# Editing a nanobody against a DUF5675 protein

The target is a DUF5675 domain-containing protein from Bacteroidales.

Target sequence: MRLTLVRTYRQGGYTSGVLFAGEEMMAHTLEPPWRNLRMERKVKGQTAIPEGIYRVVLAPSTRFGRKMPRLLDVPGFKAILMHWGNTVADTQGCILVGRRDKNGTLRASRRTFEKLYQRLRQAEEAEDSVRLIVQ

Starting nanobody, numbered sequentially rather than by an antibody scheme: QVQLVETGGGLVQPGGSLKLSCAASGSIFIIIEVGWYRQAPGKQRELVATMISSGGPYSEDSVKGRFTISRDNAKNTVYLQMNSLKPEDTAVYYCNAFIYRGGRRDYWGQGTQVTVSS

Co-folded model of the target and the binder:
Amino acid sequence: MRLTLVRTYRQGGYTSGVLFAGEEMMAHTLEPPWRNLRMERKVKGQTAIPEGIYRVVLAPSTRFGRKMPRLLDVPGFKAILMHWGNTVADTQGCILVGRRDKNGTLRASRRTFEKLYQRLRQAEEAEDSVRLIVQ
Amino acid sequence: QVQLVETGGGLVQPGGSLKLSCAASGSIFIIIEVGWYRQAPGKQRELVATMISSGGPYSEDSVKGRFTISRDNAKNTVYLQMNSLKPEDTAVYYCNAFIYRGGRRDYWGQGTQVTVSS
């Protein structure tokens, strides 16, 4: 299963994007501020993850009390999830999913997340590995 | 129209090496992801290795450390260096390009046979 995160805005206090599953638009996204890590240092809790291809697994999360989508081997980051949230204050590096409401905010994030989660469970049941392309 | 042509397949002994090539041609397009899949007889097509224009290679666990994906943008060509080949690597290898051109589309080559046998 191929997921694609297309970042459409990264010039402010947040990073906005769109998440695709193949050709299907799944969600709008929100992340911390984007930084050019070749030219500036990571700011803890305020830095979007680097571009790359990451394996996604459903792994237990004590924070959420359930399995959550986790990105593996993200350089310089630990415990990066995809989860629900409304504003950049709800993430320290994780990818928030939802429907774009205003610039830098999401709505219907829980419903949007559960739809994504069902698709990820289907891939897991079919033994179809999941990867996320971050652009 | 996008065309993908694979070359470099063949018969090789266990422990041997092969380098596959995939040349892309056709209309102007934006490549999102390019890479290699394989299909053994009676099995589903499976991912082997991919890459994006801005980022490092990605490979499945079964080939990590043995197979390396690379590209030459000037030649519009993607490579798969296959080392330490095993009989279980025997398959038809397909080049894939995931492209934005009025939509997100997968394009496939016709495949090249790799056979690892004594």

All structures and outcomes here are computed predictions, and none has been measured.

## Round 1

Q: What does R105T/D106E do to the binder's affinity for the target?

A: It sharply lowers predicted affinity, so the starting design remains the parent sequence. Before the edits, these CDR3 residues form salt bridges, R105 with target E23 and D106 with target R2. The variant has no reliable pose. Threonine removes a charge and glutamate moves one farther out, so either could upset the pairing.

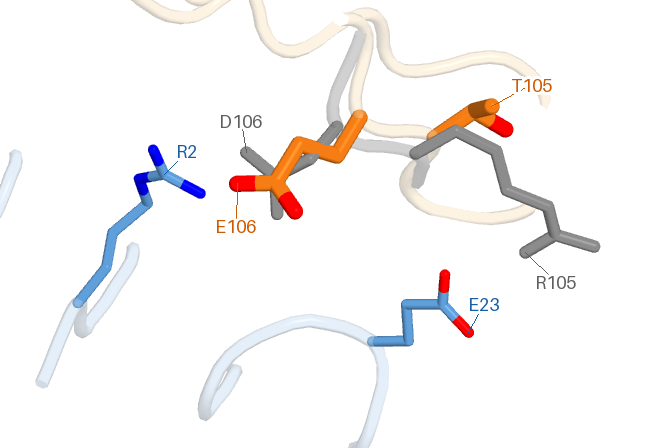
R105T/D106E is laid onto the earlier pose near target R2 and E23, with old side chains gray, new ones orange and target residues blue. Dashes in these pictures mark polar contacts in a single prediction; some don't hold up in repeat predictions, and the text doesn't count them.

## Round 2

Q: After I30G/F98Y, does the binder hold the target more or less tightly?

A: More tightly, the prediction suggests, and both edits enter the parent sequence. Binder position 30 in CDR1 has no steady contact before or after. In CDR3, Y98 still rests against target R2 but leaves target G22. Binder R104 gains a salt bridge and a backbone hydrogen bond with target E23, and binder E33 reaches target I53, while binder N96 loses its hydrogen bond to R2. The benefit may therefore come through neighbouring residues.

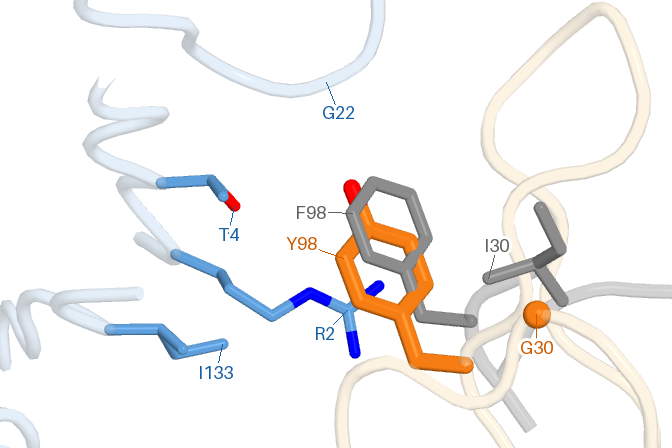
I30G/F98Y is shown with target R2, T4, G22 and I133.

## Round 3

Q: Would G56Q/R105K be a gain or a loss for binding?

A: A predicted gain, and both edits carry forward. In CDR2, G56 only grazes target I53, whereas Q56 lies against target G52 and I53 and hydrogen-bonds to the I53 backbone. Binder I52 also gains contact with target I133. Neither arginine nor lysine at binder position 105 has a steady contact at this stage, so glutamine's reach and amide group are the likelier cause, though the edits are not tested apart.

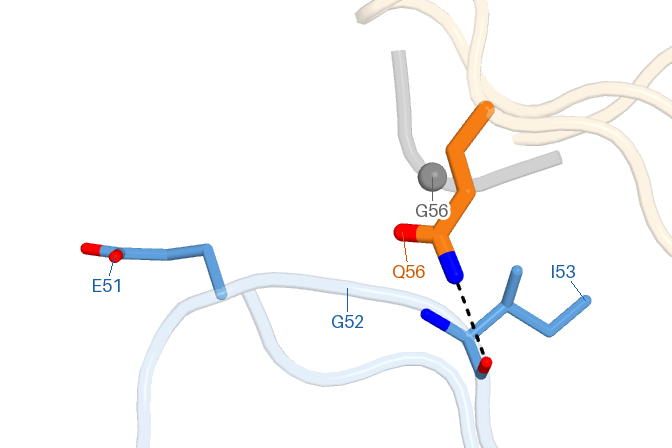
G56Q is shown with target E51, G52 and I53.

## Round 4

Q: Would you expect E33D/Y58F to destabilise the complex?

A: Yes, the modelled complex is less stable, and the parent sequence stays. In CDR1, E33 forms salt bridges with target R2 and R131, but the shorter D33 keeps only its packing against target I133. In CDR2, F58 preserves the ring's contacts with target I53, R55 and R131 but lacks the hydroxyl to hydrogen-bond with R55. Binder R104 also loses its polar links to target E23. Packing alone apparently does not make up for these losses.

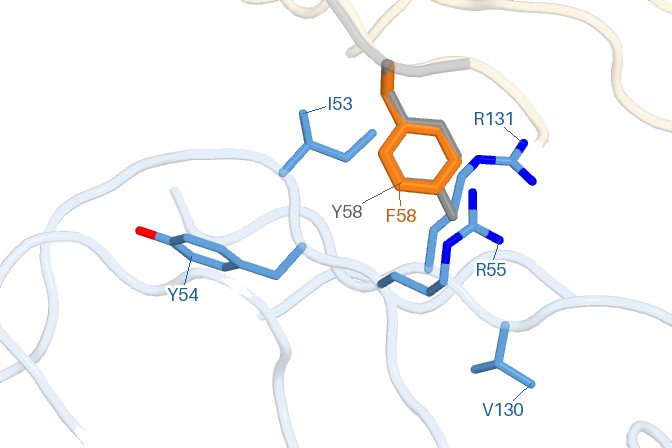
Y58F is shown with target I53, R55 and R131.

## Round 5

Q: Is Y98R/R104N expected to enhance or reduce affinity?

A: It is expected to reduce it greatly, and the edits are dropped. In the parent sequence, Y98 leans on target R2, while R104 covers target F20 and pairs with target E23. The variant cannot be placed with confidence. Arginine at 98 may repel R2, and asparagine at 104 gives up both reach and charge.

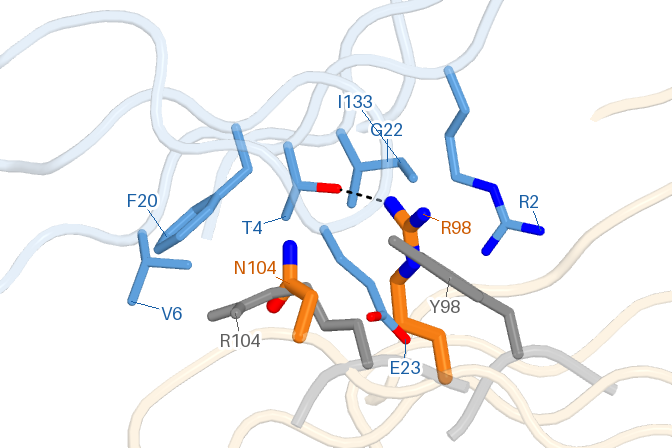
Y98R/R104N is shown with target R2, F20 and E23.

## Round 6

Q: Is the I52D/G103A variant a weaker or stronger partner for the target?

A: Far weaker, by prediction, so the parent sequence stands. Binder I52 in CDR2 sits against target G52, I53 and I133, and G103 in CDR3 just brushes target E23. No dependable pose emerges after the edits. Burying aspartate's charge on that nonpolar patch is plausibly costly, though alanine could also restrict the CDR3 loop.

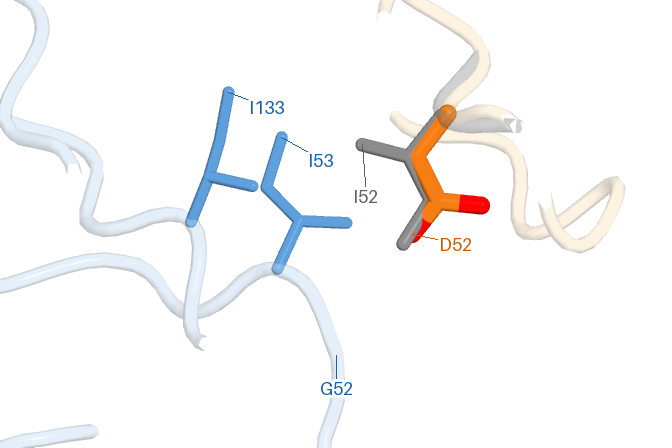
I52D is laid onto the earlier pose beside target G52, I53 and I133.

## Round 7

Q: What does Y58D/R104Y do to affinity?

A: It lowers computed affinity a great deal, and neither edit is kept. Aspartate removes the binder ring that spans target I53, R55 and R131, while tyrosine at 104 cannot form a salt bridge with target E23. Either loss could matter, but the variant's pose is too uncertain to show new contacts.

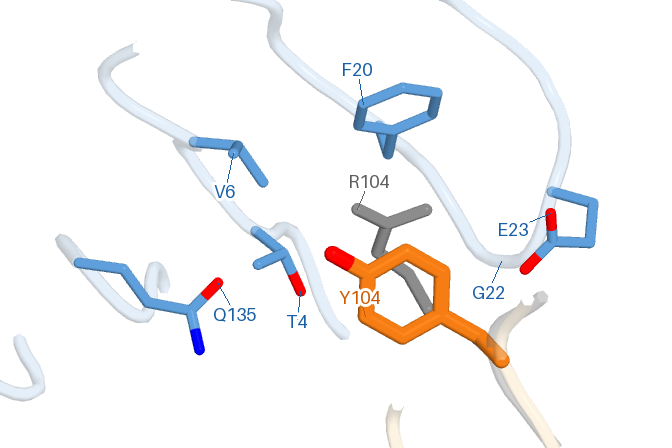
R104Y is laid onto the earlier pose near target T4, F20 and E23.

## Round 8

Q: After E33H/Y98D, does the binder hold on more or less tightly?

A: Much less tightly, as modelled, and the parent sequence is unchanged. The binder adopts a different pose. H33 touches target V6 in place of target R2, R131 and I133, and D98 leaves R2 for a salt bridge with target R10. Removing the glutamate that pairs with the arginines may release the original arrangement, and the new salt bridge does not appear to compensate.

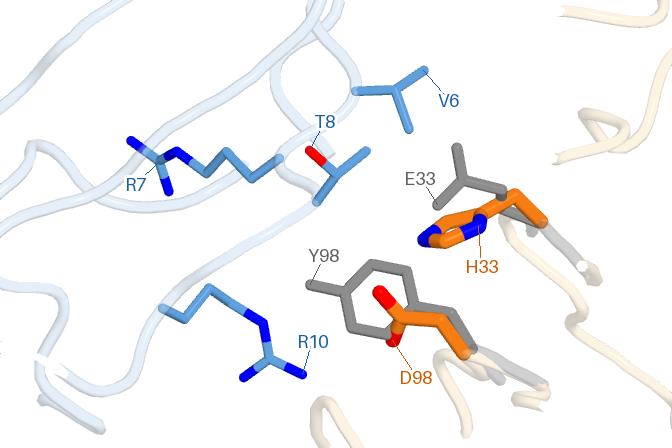
E33H/Y98D is shown near target V6 and R10, with the old binder laid onto the new pose.

## Round 9

Q: Would Y58H/G103D be a gain or a loss?

A: A large loss in predicted binding, so the pair is set aside. Binder H58 still meets target I53 and R55, but loses tyrosine's contact with target R131 and its hydrogen bond to R55. Nearby, binder I52 lets go of target I133, and binder Q56 lets go of I53. D103, like the glycine before it, hardly reaches target E23. The smaller ring may loosen CDR2 as a whole, although an effect of D103 cannot be excluded.

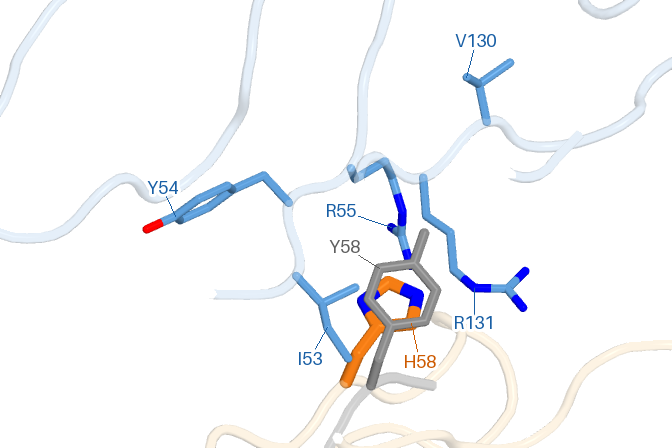
Y58H is shown with target I53, R55 and R131.

## Round 10

Q: Would you expect Y98D/G103N to destabilise the complex?

A: Yes, the prediction is strong destabilisation, and the parent sequence remains. Binder D98 stays against target R2 and adds a salt bridge, while N103 loses glycine's faint contact with target E23. Binder I32 gains target T4 and Q135, and binder N96 regains its hydrogen bond to R2. However, target R55 loses its packing with binder Y58 and its salt bridge with binder E60, and binder R104 loses its backbone bond to E23. An attractive local charge pair may be outweighed by changes elsewhere.

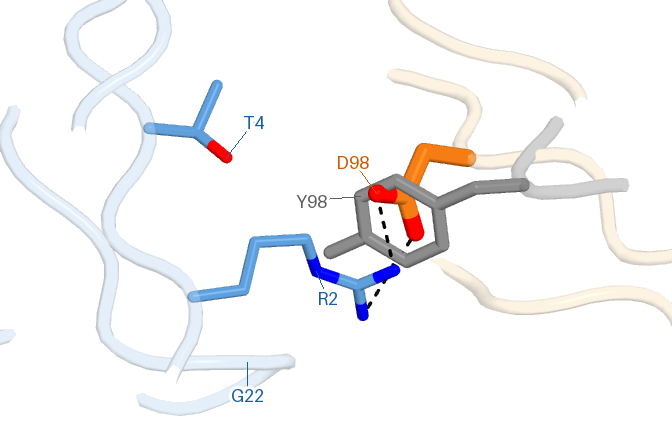
Y98D is shown with target R2, T4 and G22.

## Round 11

Q: Is Y58R/S59R expected to be affinity-enhancing or affinity-reducing?

A: Expected to be strongly reducing, so it is not carried forward. Both CDR2 residues hydrogen-bond to target R55 in the parent sequence, S59 through its backbone, and Y58 also lies across target I53, R55 and R131. The variant has no trustworthy placement. Repulsion between the added arginines and those of the target is a reasonable explanation, along with loss of the ring.

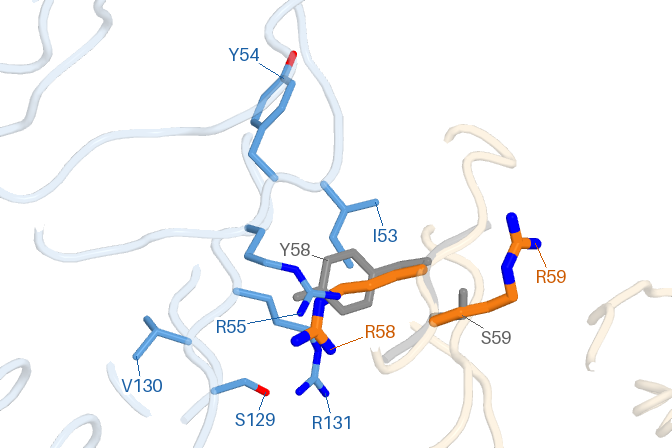
Y58R/S59R is laid onto the earlier pose near target I53, R55 and R131.

## Round 12

Q: Is the Y98V/G103D variant a weaker or stronger partner?

A: Much weaker in the prediction, leaving the parent sequence as it is. Binder Y98 contacts target R2 and G103 skims target E23, but the variant yields no clear pose to compare. Branched valine may fit poorly, or aspartate may repel E23 or strain the loop. The contacts do not settle the cause.

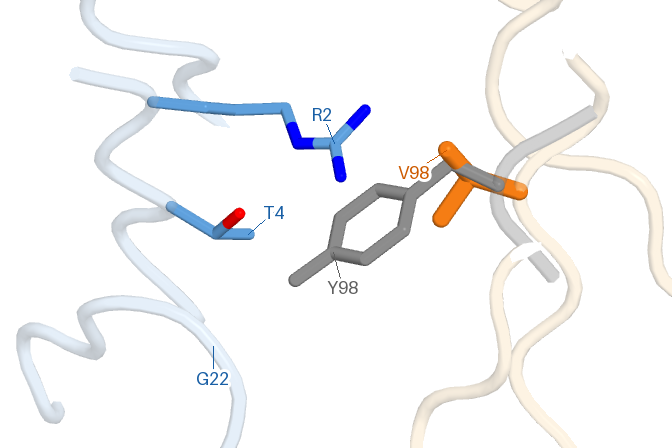
Y98V is laid onto the earlier pose beside target R2, T4 and G22.

## Round 13

Q: What does T50S/Y98S do to affinity?

A: It lowers modelled affinity markedly, and both edits are discarded. Binder position 50 in CDR2 stays at the fringe of target I53 and R131, while S98 keeps only a trace of tyrosine's contact with target R2. Binder I32 trades target I133 for Q135, and binder Q56 loses target G52 and its bond to the I53 backbone. New contacts from binder N96 to R2 and binder Y100 to target V6 seem insufficient to offset this.

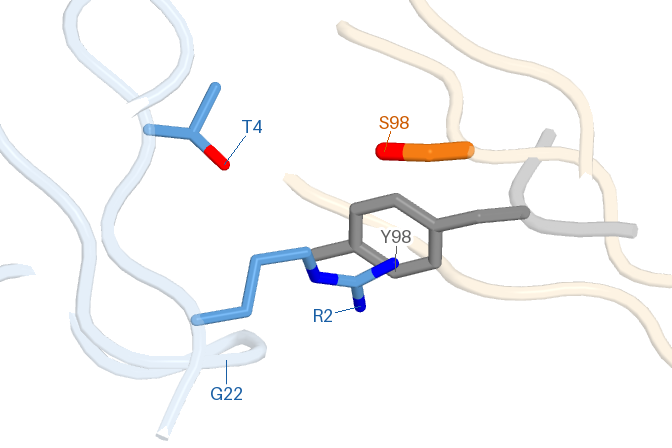
Y98S is shown with target R2, T4 and G22.

## Round 14

Q: After Y98A/R104P, does the binder hold the target more or less tightly?

A: More tightly, as computed, and this becomes the parent sequence. Binder A98 still packs against target R2. P104 gives up arginine's links to target E23 and rests on target T4 and F20. Binder I32 gains target T4 and Q135, and binder Y100 gains target V6. The salt bridges from binder E33 to R2 and binder E60 to target R55 disappear, as does binder Q56's contact with target G52. Compact nonpolar side chains may let the loops settle against the target's strands, but neither edit can be credited alone.

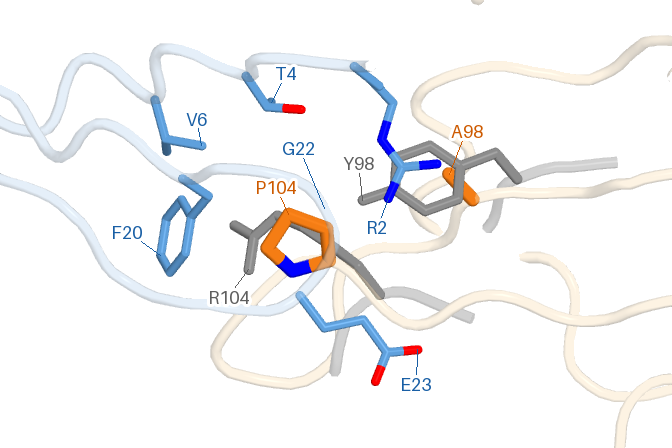
Y98A/R104P is shown with target R2, T4, V6, F20 and E23.

## Round 15

Q: Would I32R/I52F be a gain or a loss for binding?

A: A predicted loss, so the parent sequence holds. The pose shifts. In CDR1, R32 keeps target Q135 but exchanges target T4 and I133 for a hydrogen bond to the backbone of target R7. Binder F52 keeps target G52 and I133, loses I53, and adds E51 and Q135. Binder E33, S53 and S54 find new hydrogen bonds, yet target R131 loses its links to binder E33 and Y37. The bulkier side chains probably push the binder out of register.

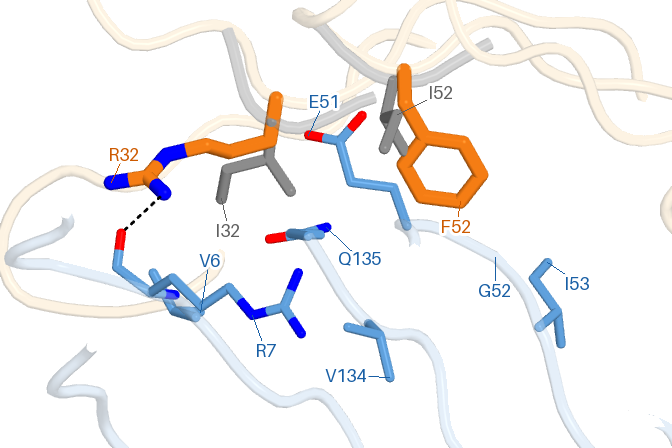
I32R/I52F is shown near target R7, E51, G52 and Q135, with the old binder laid onto the new pose.

## Round 16

Q: Would you expect E33T/P104V to destabilise the complex?

A: Yes, it is predicted to be far less stable, and the edits are not kept. In a different pose, binder T33 hydrogen-bonds to target Q135 instead of engaging target R131 and I133. Binder V104 touches target G52 rather than T4 and F20. Losing glutamate's charge, proline's rigidity or both may remove what orients the binder.

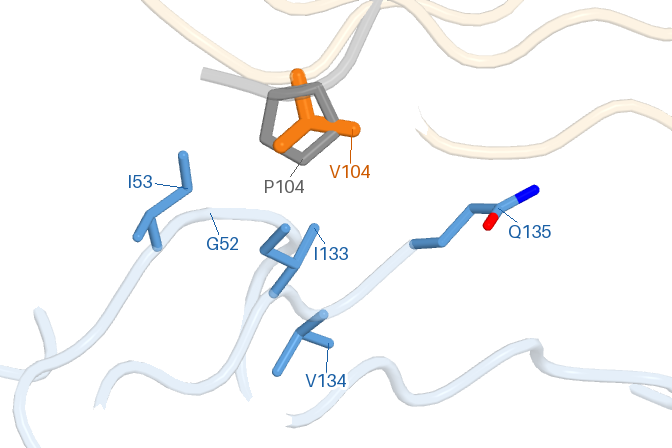
P104V is shown near target G52, I53 and I133, with the old binder laid onto the new pose.

## What this target wants from a binder

The best design comes from round 14. It carries I30G/G56Q/F98A/R104P/R105K relative to the start, is predicted to bind far better, and has a confidently modelled interface.

Final sequence: QVQLVETGGGLVQPGGSLKLSCAASGSIFGIIEVGWYRQAPGKQRELVATMISSGQPYSEDSVKGRFTISRDNAKNTVYLQMNSLKPEDTAVYYCNAAIYRGGPKDYWGQGTQVTVSS

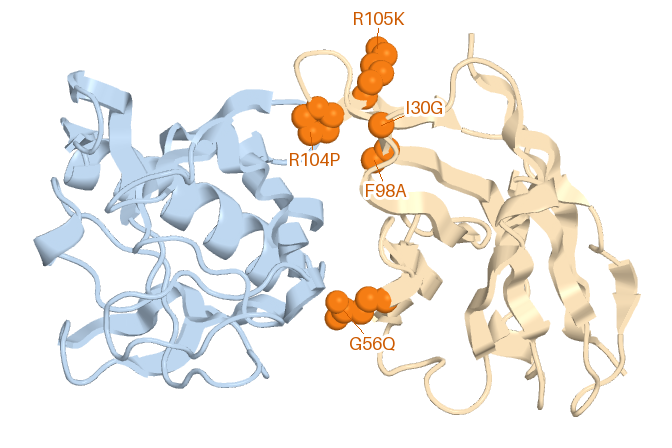
The final complex shows the target in pale blue and the binder in pale orange, with side chains that differ from the start as orange spheres.

The predictions favor acidic and hydrogen-bonding groups facing the target's arginines. Binder E33 pairs with target R131, supported by framework Y37 and L47. Binder D61 pairs with target R55, and binder D106 with target R2. Every variant that replaces E33 fares worse, suggesting that both its length and its charge matter.

They also favor close packing around target I53 and I133, using isoleucines at binder positions 32 and 52, glutamine at 56 to bond with the target backbone, and tyrosine at 58 for both ring and hydroxyl. In CDR3, alanine at 98 with proline at 104 suits target R2, T4 and F20, while binder Y100 covers target V6. Neither an aromatic ring at 98 nor a salt bridge from 104 is essential. Small size alone is no guarantee, since variants with serine or valine at 98 do poorly.

Because all edits come in pairs, lessons about single positions are inferences. With that caution, the predictions argue against charge at binder position 52 or 98, extra bulk at 32 and 52, arginines at 58 and 59, and any new polar contact that costs the surrounding fit.